The target was an ESAT-6-like protein.

Target sequence: MASNTVQVNYDEMTTIIKSMKSEQSEILQLTRQTKSKVDALHNNQWIGDAANKFDNEMAQRILPGMNRVASALGSAADCAQKIVNTIRDADEGTKSFFSNLG

Starting binder sequence: DELEELIEEAKEKAKEALERRKEDKKELREKADKVIEKAEKGPDPSEALDAAPDLIEKIEEIAQDIKEDLKAIEKAKEKLEKYIKKVKA

Predicted starting complex, target first:
């Protein structure tokens, strides 16, 4: 009986986690698309100090930073998944346990 | 009852984190596209270099915001784990 409310929250958490992973995937895709465009610009024979500085900023700071954003989001999603796992494990044991409390 | 409150708290923290990430994604896309557009339009990358600091600043801001959201989610996880341990004891 009480499991319906727990099940609804469990399902909502699972949906949120899936959405977080989707956002992570989209940020990773943006990172790859951005890198591809930078590579295309480099192949169009930009030459000189400004071109080298731009390549360095993209390769050393911007693209790795975008990867860090995606990784941190993945960590948040993983933490939320651990919460869901904890609820599931407790729910399996709780049906008998909480009945005895009540 | 207390279990439901802890689950609801965890859900709220995760939902808030998700909504901020949707906005972060939009801003990151806009600023990254701006840098690339300037590089594509100009005869050289000087205008893109001028736009790069703004993108870098946004990246750093987003990374920090995610760290704070992760801490909130971890706290919610810890409260839930402590409650379950208390009930099992």
């Amino acid at each position: 009986m009480a499991s319906n409310t727990v099940q609804v929250n469990y399902d909502e958490m699972t949906t949120i986690i899936k959405s977080m992973k989707s956002e992570q995937s989209e940020i990773l895709q943006l990172t790859r698309q951005t890198k591809s465009k930078v590579d295309a610009l480099h192949n169009n024979q930009w030459i000189g100090d400004a071109a080298n500085k731009f390549d360095n900023e993209m390769a050393q700071r911007i693209l790795p930073g975008m990867n860090r954003v995606a990784s941190a989001l993945g960590s948040a999603a993983d933490c939320a998944q651990k919460i869901v796992n904890t609820i599931r494990d407790a729910d399996e044991g709780t049906k008998s346990f909480f009945s005895n409390l009540g | 009852d207390e279990l439901e409150e802890l689950i609801e708290e965890a859900k709220e923290k995760a939902k808030e984190a998700l909504e901020r990430r949707k906005e972060d994604k939009k801003e990151l896309r806009e600023k990254a596209d701006k840098v690339i557009e300037k590089a594509e339009k100009g005869p050289d990358p000087s205008e893109a270099l001028d736009a790069a600091p703004d993108l870098i600043e946004k990246i750093e801001e987003i990374a920090q915001d995610i760290k704070e959201d992760l801490k909130a989610i971890e706290k919610a996880k810890e409260k839930l784990e402590k409650y379950i341990k208390k009930v099992k004891a």

All structures and binding outcomes described here were computed predictions, and none was measured.

The first variant carried the binder replacement Lys25Arg, in helix 1, where the lysine lay against target Ile27 and formed salt bridges with target Glu23 and Glu26. It was predicted to be tolerated, with no advantage, so the starting design remained the baseline. Arginine kept the same neighbours but lost the Glu26 salt bridge, suggesting that either positive side chain could suit this acidic patch.

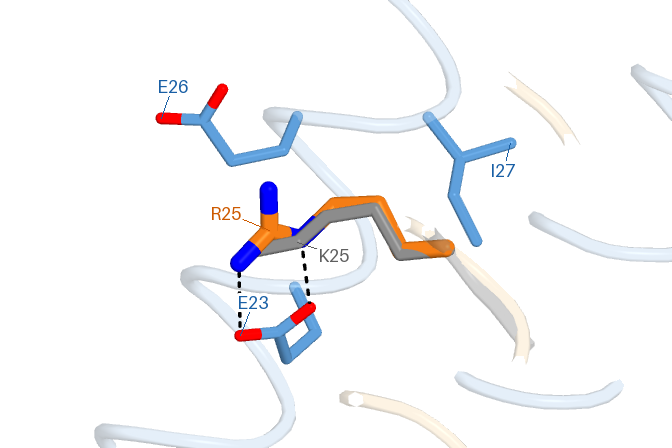
Lys25Arg beside target Glu23, Glu26 and Ile27, with the old side chain in gray, the new one in orange and target residues in blue. Only one of the repeated predictions is pictured each time, with dashes for its possible hydrogen bonds; only those that persist from model to model count as bonds in the text.

Ile7Leu+Leu70Phe altered both binder helices: Ile7 touched target Val6, Asn9 and Ile87, while Leu70 touched target Ser75, Ala76 and Cys79. The pair was predicted to be neutral and was not kept. Both new residues retained those partners, and Leu7 added target Tyr10, but binder Ala10 and Ile84 lost contacts. The gains and losses may have cancelled.

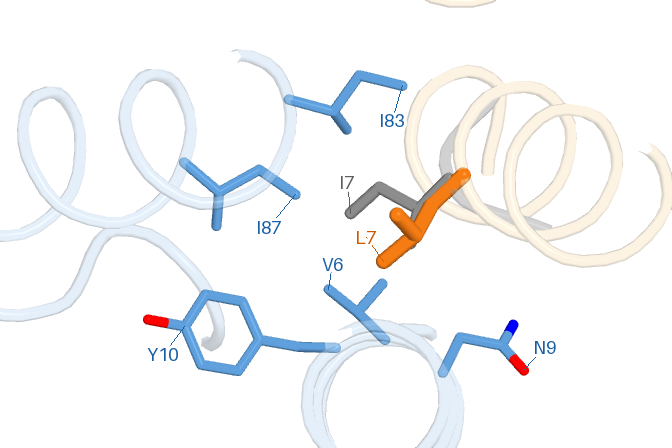
Ile7Leu with target Val6, Asn9, Tyr10, Ile83 and Ile87.

In helix 2, Ile56Gln+Lys77Val replaced an isoleucine resting against target Arg61 and Ile62 and a lysine lying along target Cys79 and Ile83. Predicted binding hardly changed, and the baseline stood. Gln56 met the same residues, so a polar side chain apparently fitted there. The shorter Val77 reached only Ile83, and some contacts near the binder's ends disappeared without evident cost.

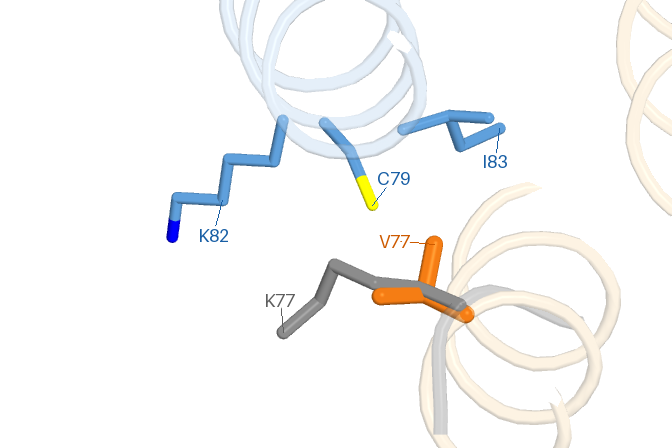
Lys77Val near target Cys79, Lys82 and Ile83.

Ile59Val+Ile62Val shortened two helix 2 side chains. Binder Ile59 had contacted target Ile62, Gly65 and Met66, and binder Ile62 had contacted target Val69. The replacements were predicted to be tolerated but were not carried forward. Only the contact with target Ile62 was lost, probably because valine preserved most of isoleucine's branched, nonpolar shape.

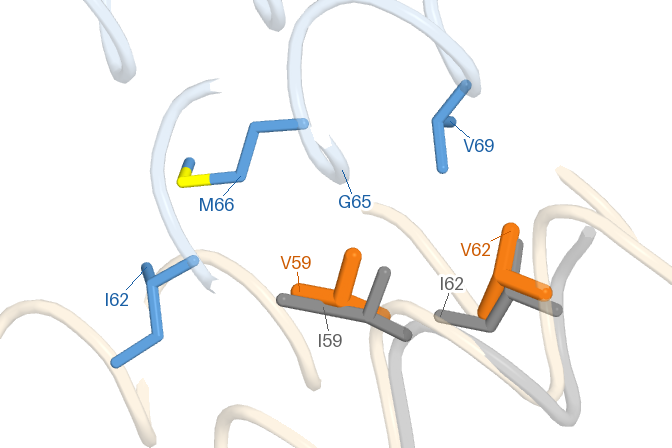
Ile59Val+Ile62Val facing target Ile62, Gly65, Met66 and Val69.

Leu49Phe+Ile56Trp put aromatic rings into helix 2, where Leu49 met target Ala50, Lys53 and Phe54, and Ile56 met target Arg61 and Ile62. The prediction was level with the baseline, which stayed in place. Phe49 exchanged target Ala50 for Glu57, and Trp56 found no new partner. The added bulk seemed to fit without filling any useful space.

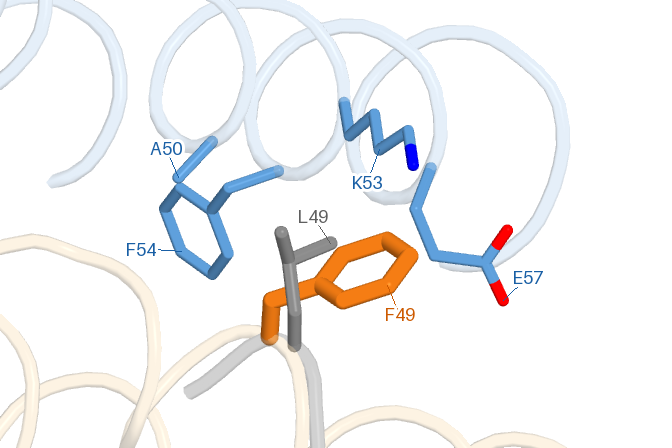
Leu49Phe alongside target Ala50, Lys53, Phe54 and Glu57.

Ala14Trp+Glu74Val changed a helix 1 alanine next to target Met13 and a helix 2 glutamate next to target Cys79. This variant was predicted to be tolerated, without a gain, and was set aside. Trp14 stretched beyond Met13 to target Ala80, Ile83 and Val84, whereas Val74 only grazed Cys79. Binder Ile7, Ala10 and Leu70 also lost contacts, which may have offset the tryptophan's wider reach.

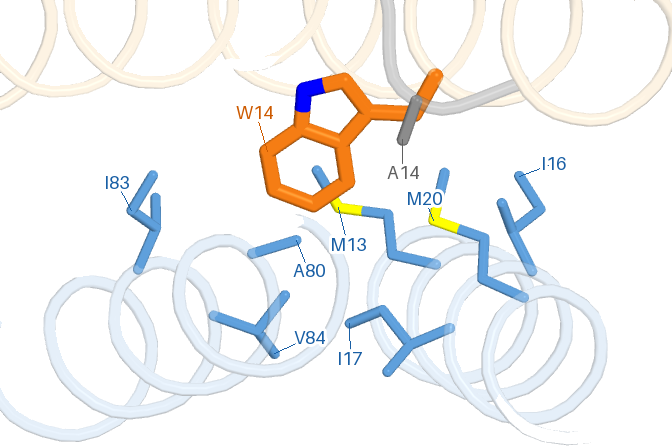
Ala14Trp among target Met13, Ile16, Ile17, Met20, Ala80, Ile83 and Val84.

Ala48Val+Glu60Tyr involved two helix 2 positions, the alanine touching target Phe54 and the glutamate just brushing target Arg61. The predicted effect was neutral, and neither replacement was retained. Val48 added target Trp46, and Tyr60 settled against Arg61. However, binder Ala39 lost Trp46 and Pro45 lost Phe54, so contact with these target rings was probably just redistributed.

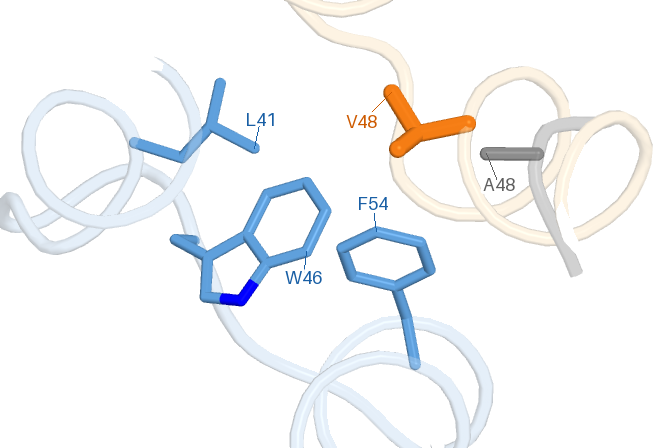
Ala48Val beside target Leu41, Trp46 and Phe54.

Ala63Leu enlarged a helix 2 residue that had made only glancing contact with target Val69. It was predicted to be advantageous and became the baseline. Leucine lay against both Val69 and Arg68 of the target. As the sole replacement, it accounted for the gain, most likely by covering nonpolar surface on the valine and the arginine's stem that a methyl group could not reach.

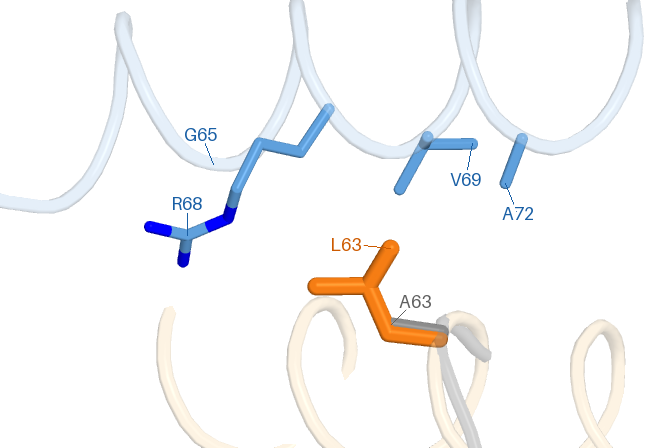
Ala63Leu facing target Gly65, Arg68, Val69 and Ala72.

On the Leu63 baseline, Leu80Ile+Tyr83Phe altered the far end of helix 2, where Leu80 contacted target Ile87 and Tyr83 skimmed target Leu101. The pair was predicted to be tolerated and left the baseline unchanged. Ile80 only brushed target Ile83 and Ile87, and Phe83 had no stable partner, suggesting that close packing at these positions mattered little.

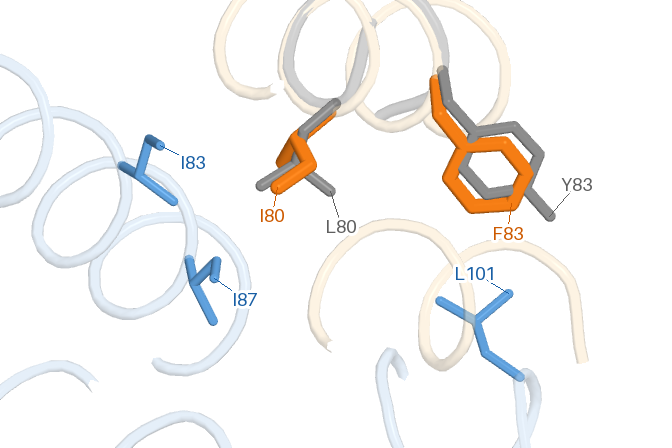
Leu80Ile+Tyr83Phe with target Ile83, Ile87 and Leu101.

Leu18Phe+Pro45Asn replaced a helix 1 leucine seated against target Ile16, Ser19 and Met20, and a loop proline nestled among target Trp46, Ala50, Ala51 and Phe54. The combination was predicted to be damaging and was dropped. Phe18 traded Ile16 for target Glu23, while Asn45 kept only Trp46. A flexible, polar residue probably suited that aromatic patch less than proline's rigid ring did, although the phenylalanine could also have been responsible.

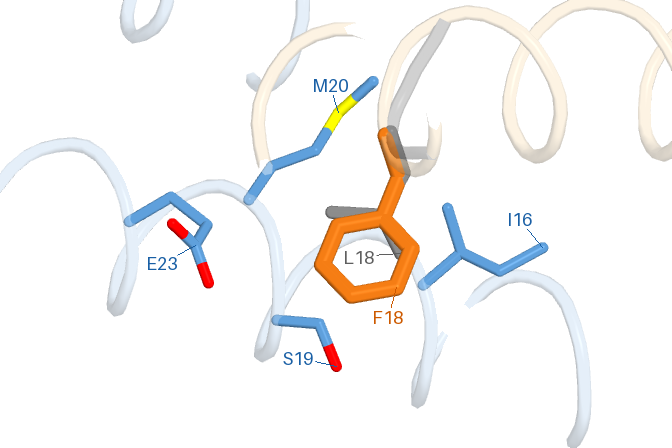
Leu18Phe near target Ile16, Ser19, Met20 and Glu23.

In Ala10Tyr+Ile73Met, the original helix 1 alanine touched target Ile83, and the helix 2 isoleucine touched target Cys79. Predicted binding stayed about the same, so the variant was not adopted. Tyr10 added target Met13 and Ala80 and hydrogen-bonded to the target backbone at Cys79 and Ala80, while Met73 shifted to target Ala76. The contacts did not explain why these hydrogen bonds brought no net benefit.

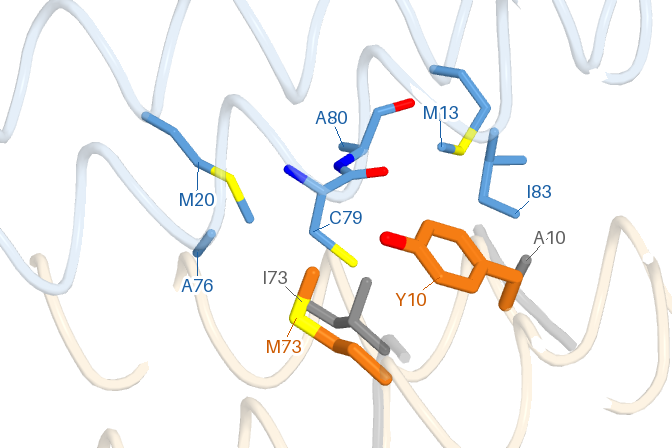
Ala10Tyr+Ile73Met among target Met13, Met20, Ala76, Cys79, Ala80 and Ile83.

Ile66Leu+Leu70Phe changed successive turns of helix 2, where Ile66 met target Val69 and Ala72, and Leu70 met target Ser75 and Ala76. These replacements were predicted to be tolerated, and the baseline held. Both kept their partners, and Phe70 also reached target Cys79. As with the earlier Phe70 variant, this stretch appeared to accept different hydrophobic shapes without a clear preference.

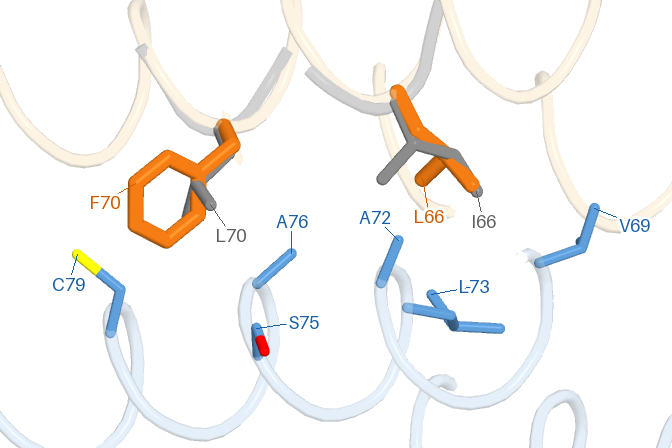
Ile66Leu+Leu70Phe along target Val69, Ala72, Leu73, Ser75, Ala76 and Cys79.

Ile62Thr+Ile73Leu replaced two isoleucines of binder helix 2 that contacted target Val69 and Cys79, respectively. Together they were predicted to be advantageous, and both joined Leu63 in the baseline. Thr62 stayed against Val69, and Leu73 spanned target Ala76 as well as Cys79, although binder Leu3 and Leu28 lost contacts. Leucine's different branching and greater helix propensity may have helped, but neither replacement was tested alone.

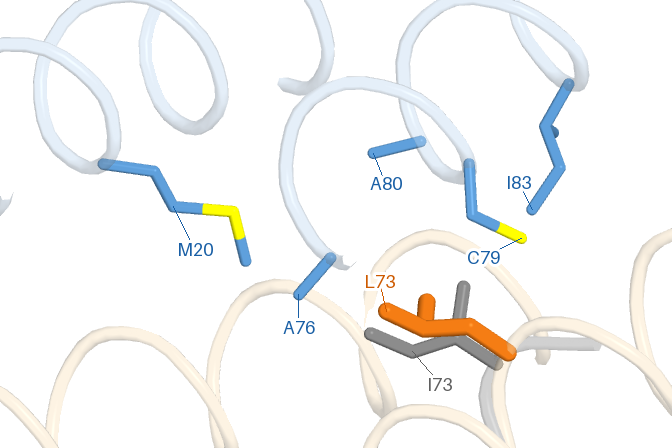
Ile73Leu with target Met20, Ala76, Cys79, Ala80 and Ile83.

Arg29Tyr exchanged a helix 1 arginine that lay against target Leu30. The replacement was predicted to be damaging and was discarded. Tyrosine kept Leu30 and even hydrogen-bonded to the backbone of target Glu26, so the contacts gave no clear cause. One possibility was the removal of a positive charge near the target's acidic patch.

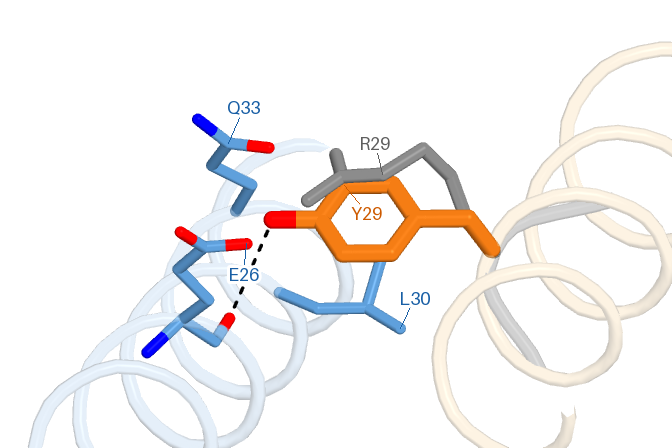
Arg29Tyr beside target Glu26, Leu30 and Gln33.

Leu3Phe+Arg21Ala affected helix 1, where Leu3 by then had no consistent partner and Arg21 touched target Leu73. This variant was predicted to be advantageous and became the baseline. Phe3 reached target Ala90, and Ala21 still met Leu73. The ring may have anchored the binder's tip, or alanine may have spared a bulky, charged group a nonpolar setting; the two effects could not be separated.

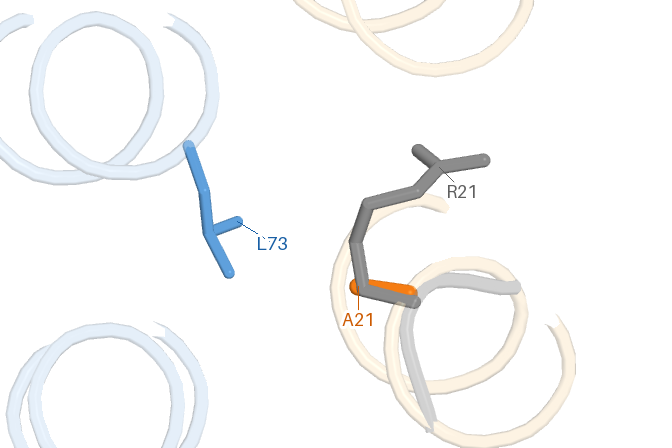
Arg21Ala facing target Leu73.

Lys11Gly+Glu40Met also lay in helix 1. Lys11 had touched target Asn9, Glu12 and Met13, with a hydrogen bond to Asn9 and a salt bridge to Glu12, while Glu40 had scarcely reached target Lys37 and Leu41. The pair was predicted to be tolerated but was not kept. Gly11 gave up the polar bonds, Met40 rested against Leu41, and binder Ala14 gained target Ile16. Either the lysine's bonds contributed little or the new nonpolar contacts compensated.

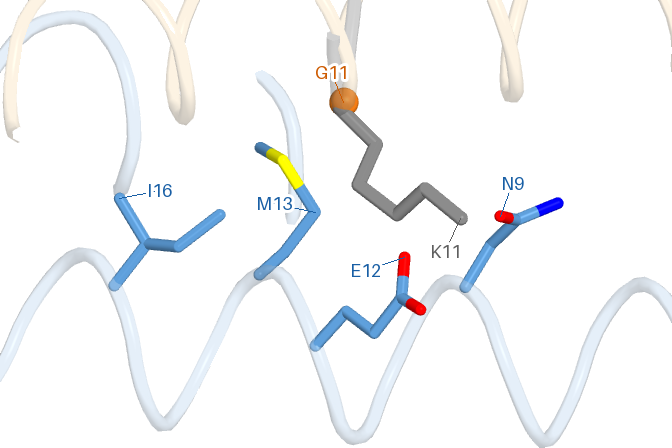
Lys11Gly near target Asn9, Glu12, Met13 and Ile16.

The best design overall carried Leu3Phe+Arg21Ala+Ile62Thr+Ala63Leu+Ile73Leu. It was predicted to bind far better than the starting design, and its interface was modelled with confidence.

Final binder sequence: DEFEELIEEAKEKAKEALERAKEDKKELREKADKVIEKAEKGPDPSEALDAAPDLIEKIEETLQDIKEDLKALEKAKEKLEKYIKKVKA

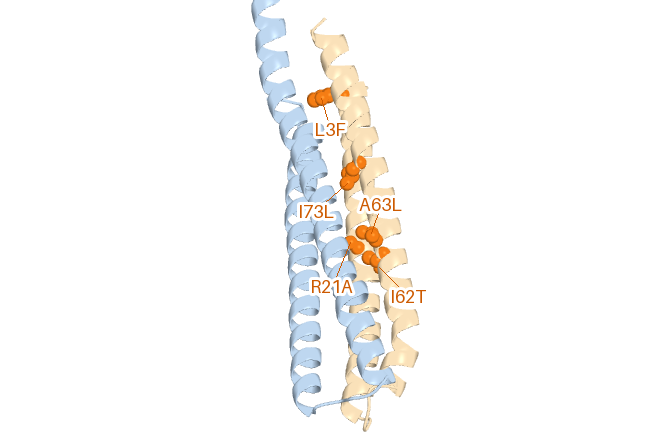
The final complex, with the target in pale blue, the binder in pale orange and side chains that differ from the start as orange spheres.

The predictions favored a binder that laid a long, mostly hydrophobic face along the target's helices. The clearest preference was for leucine at binder position 63, against target Arg68 and Val69. Two pairs were also favored: binder Thr62 and Leu73, against target Val69, Ala76 and Cys79, and binder Phe3 and Ala21, against target Ala90 and Leu73. Nonpolar side chains at binder positions 7, 49, 59, 66 and 70 supplied much of the remaining interface, with some freedom of shape, and either lysine or arginine at position 25 suited target Glu23 and Glu26.

The predictions also favored keeping binder Leu18 against target Ile16 and Met20, Pro45 against target Trp46 and Phe54, and Arg29 beside target Leu30. The changes they argued against were Arg29Tyr and the combination Leu18Phe+Pro45Asn. Variants with large aromatic residues at binder positions 10, 14, 49, 56, 60 or 70 were merely tolerated, so extra bulk or extra contacts alone were a poor guide to better predicted binding.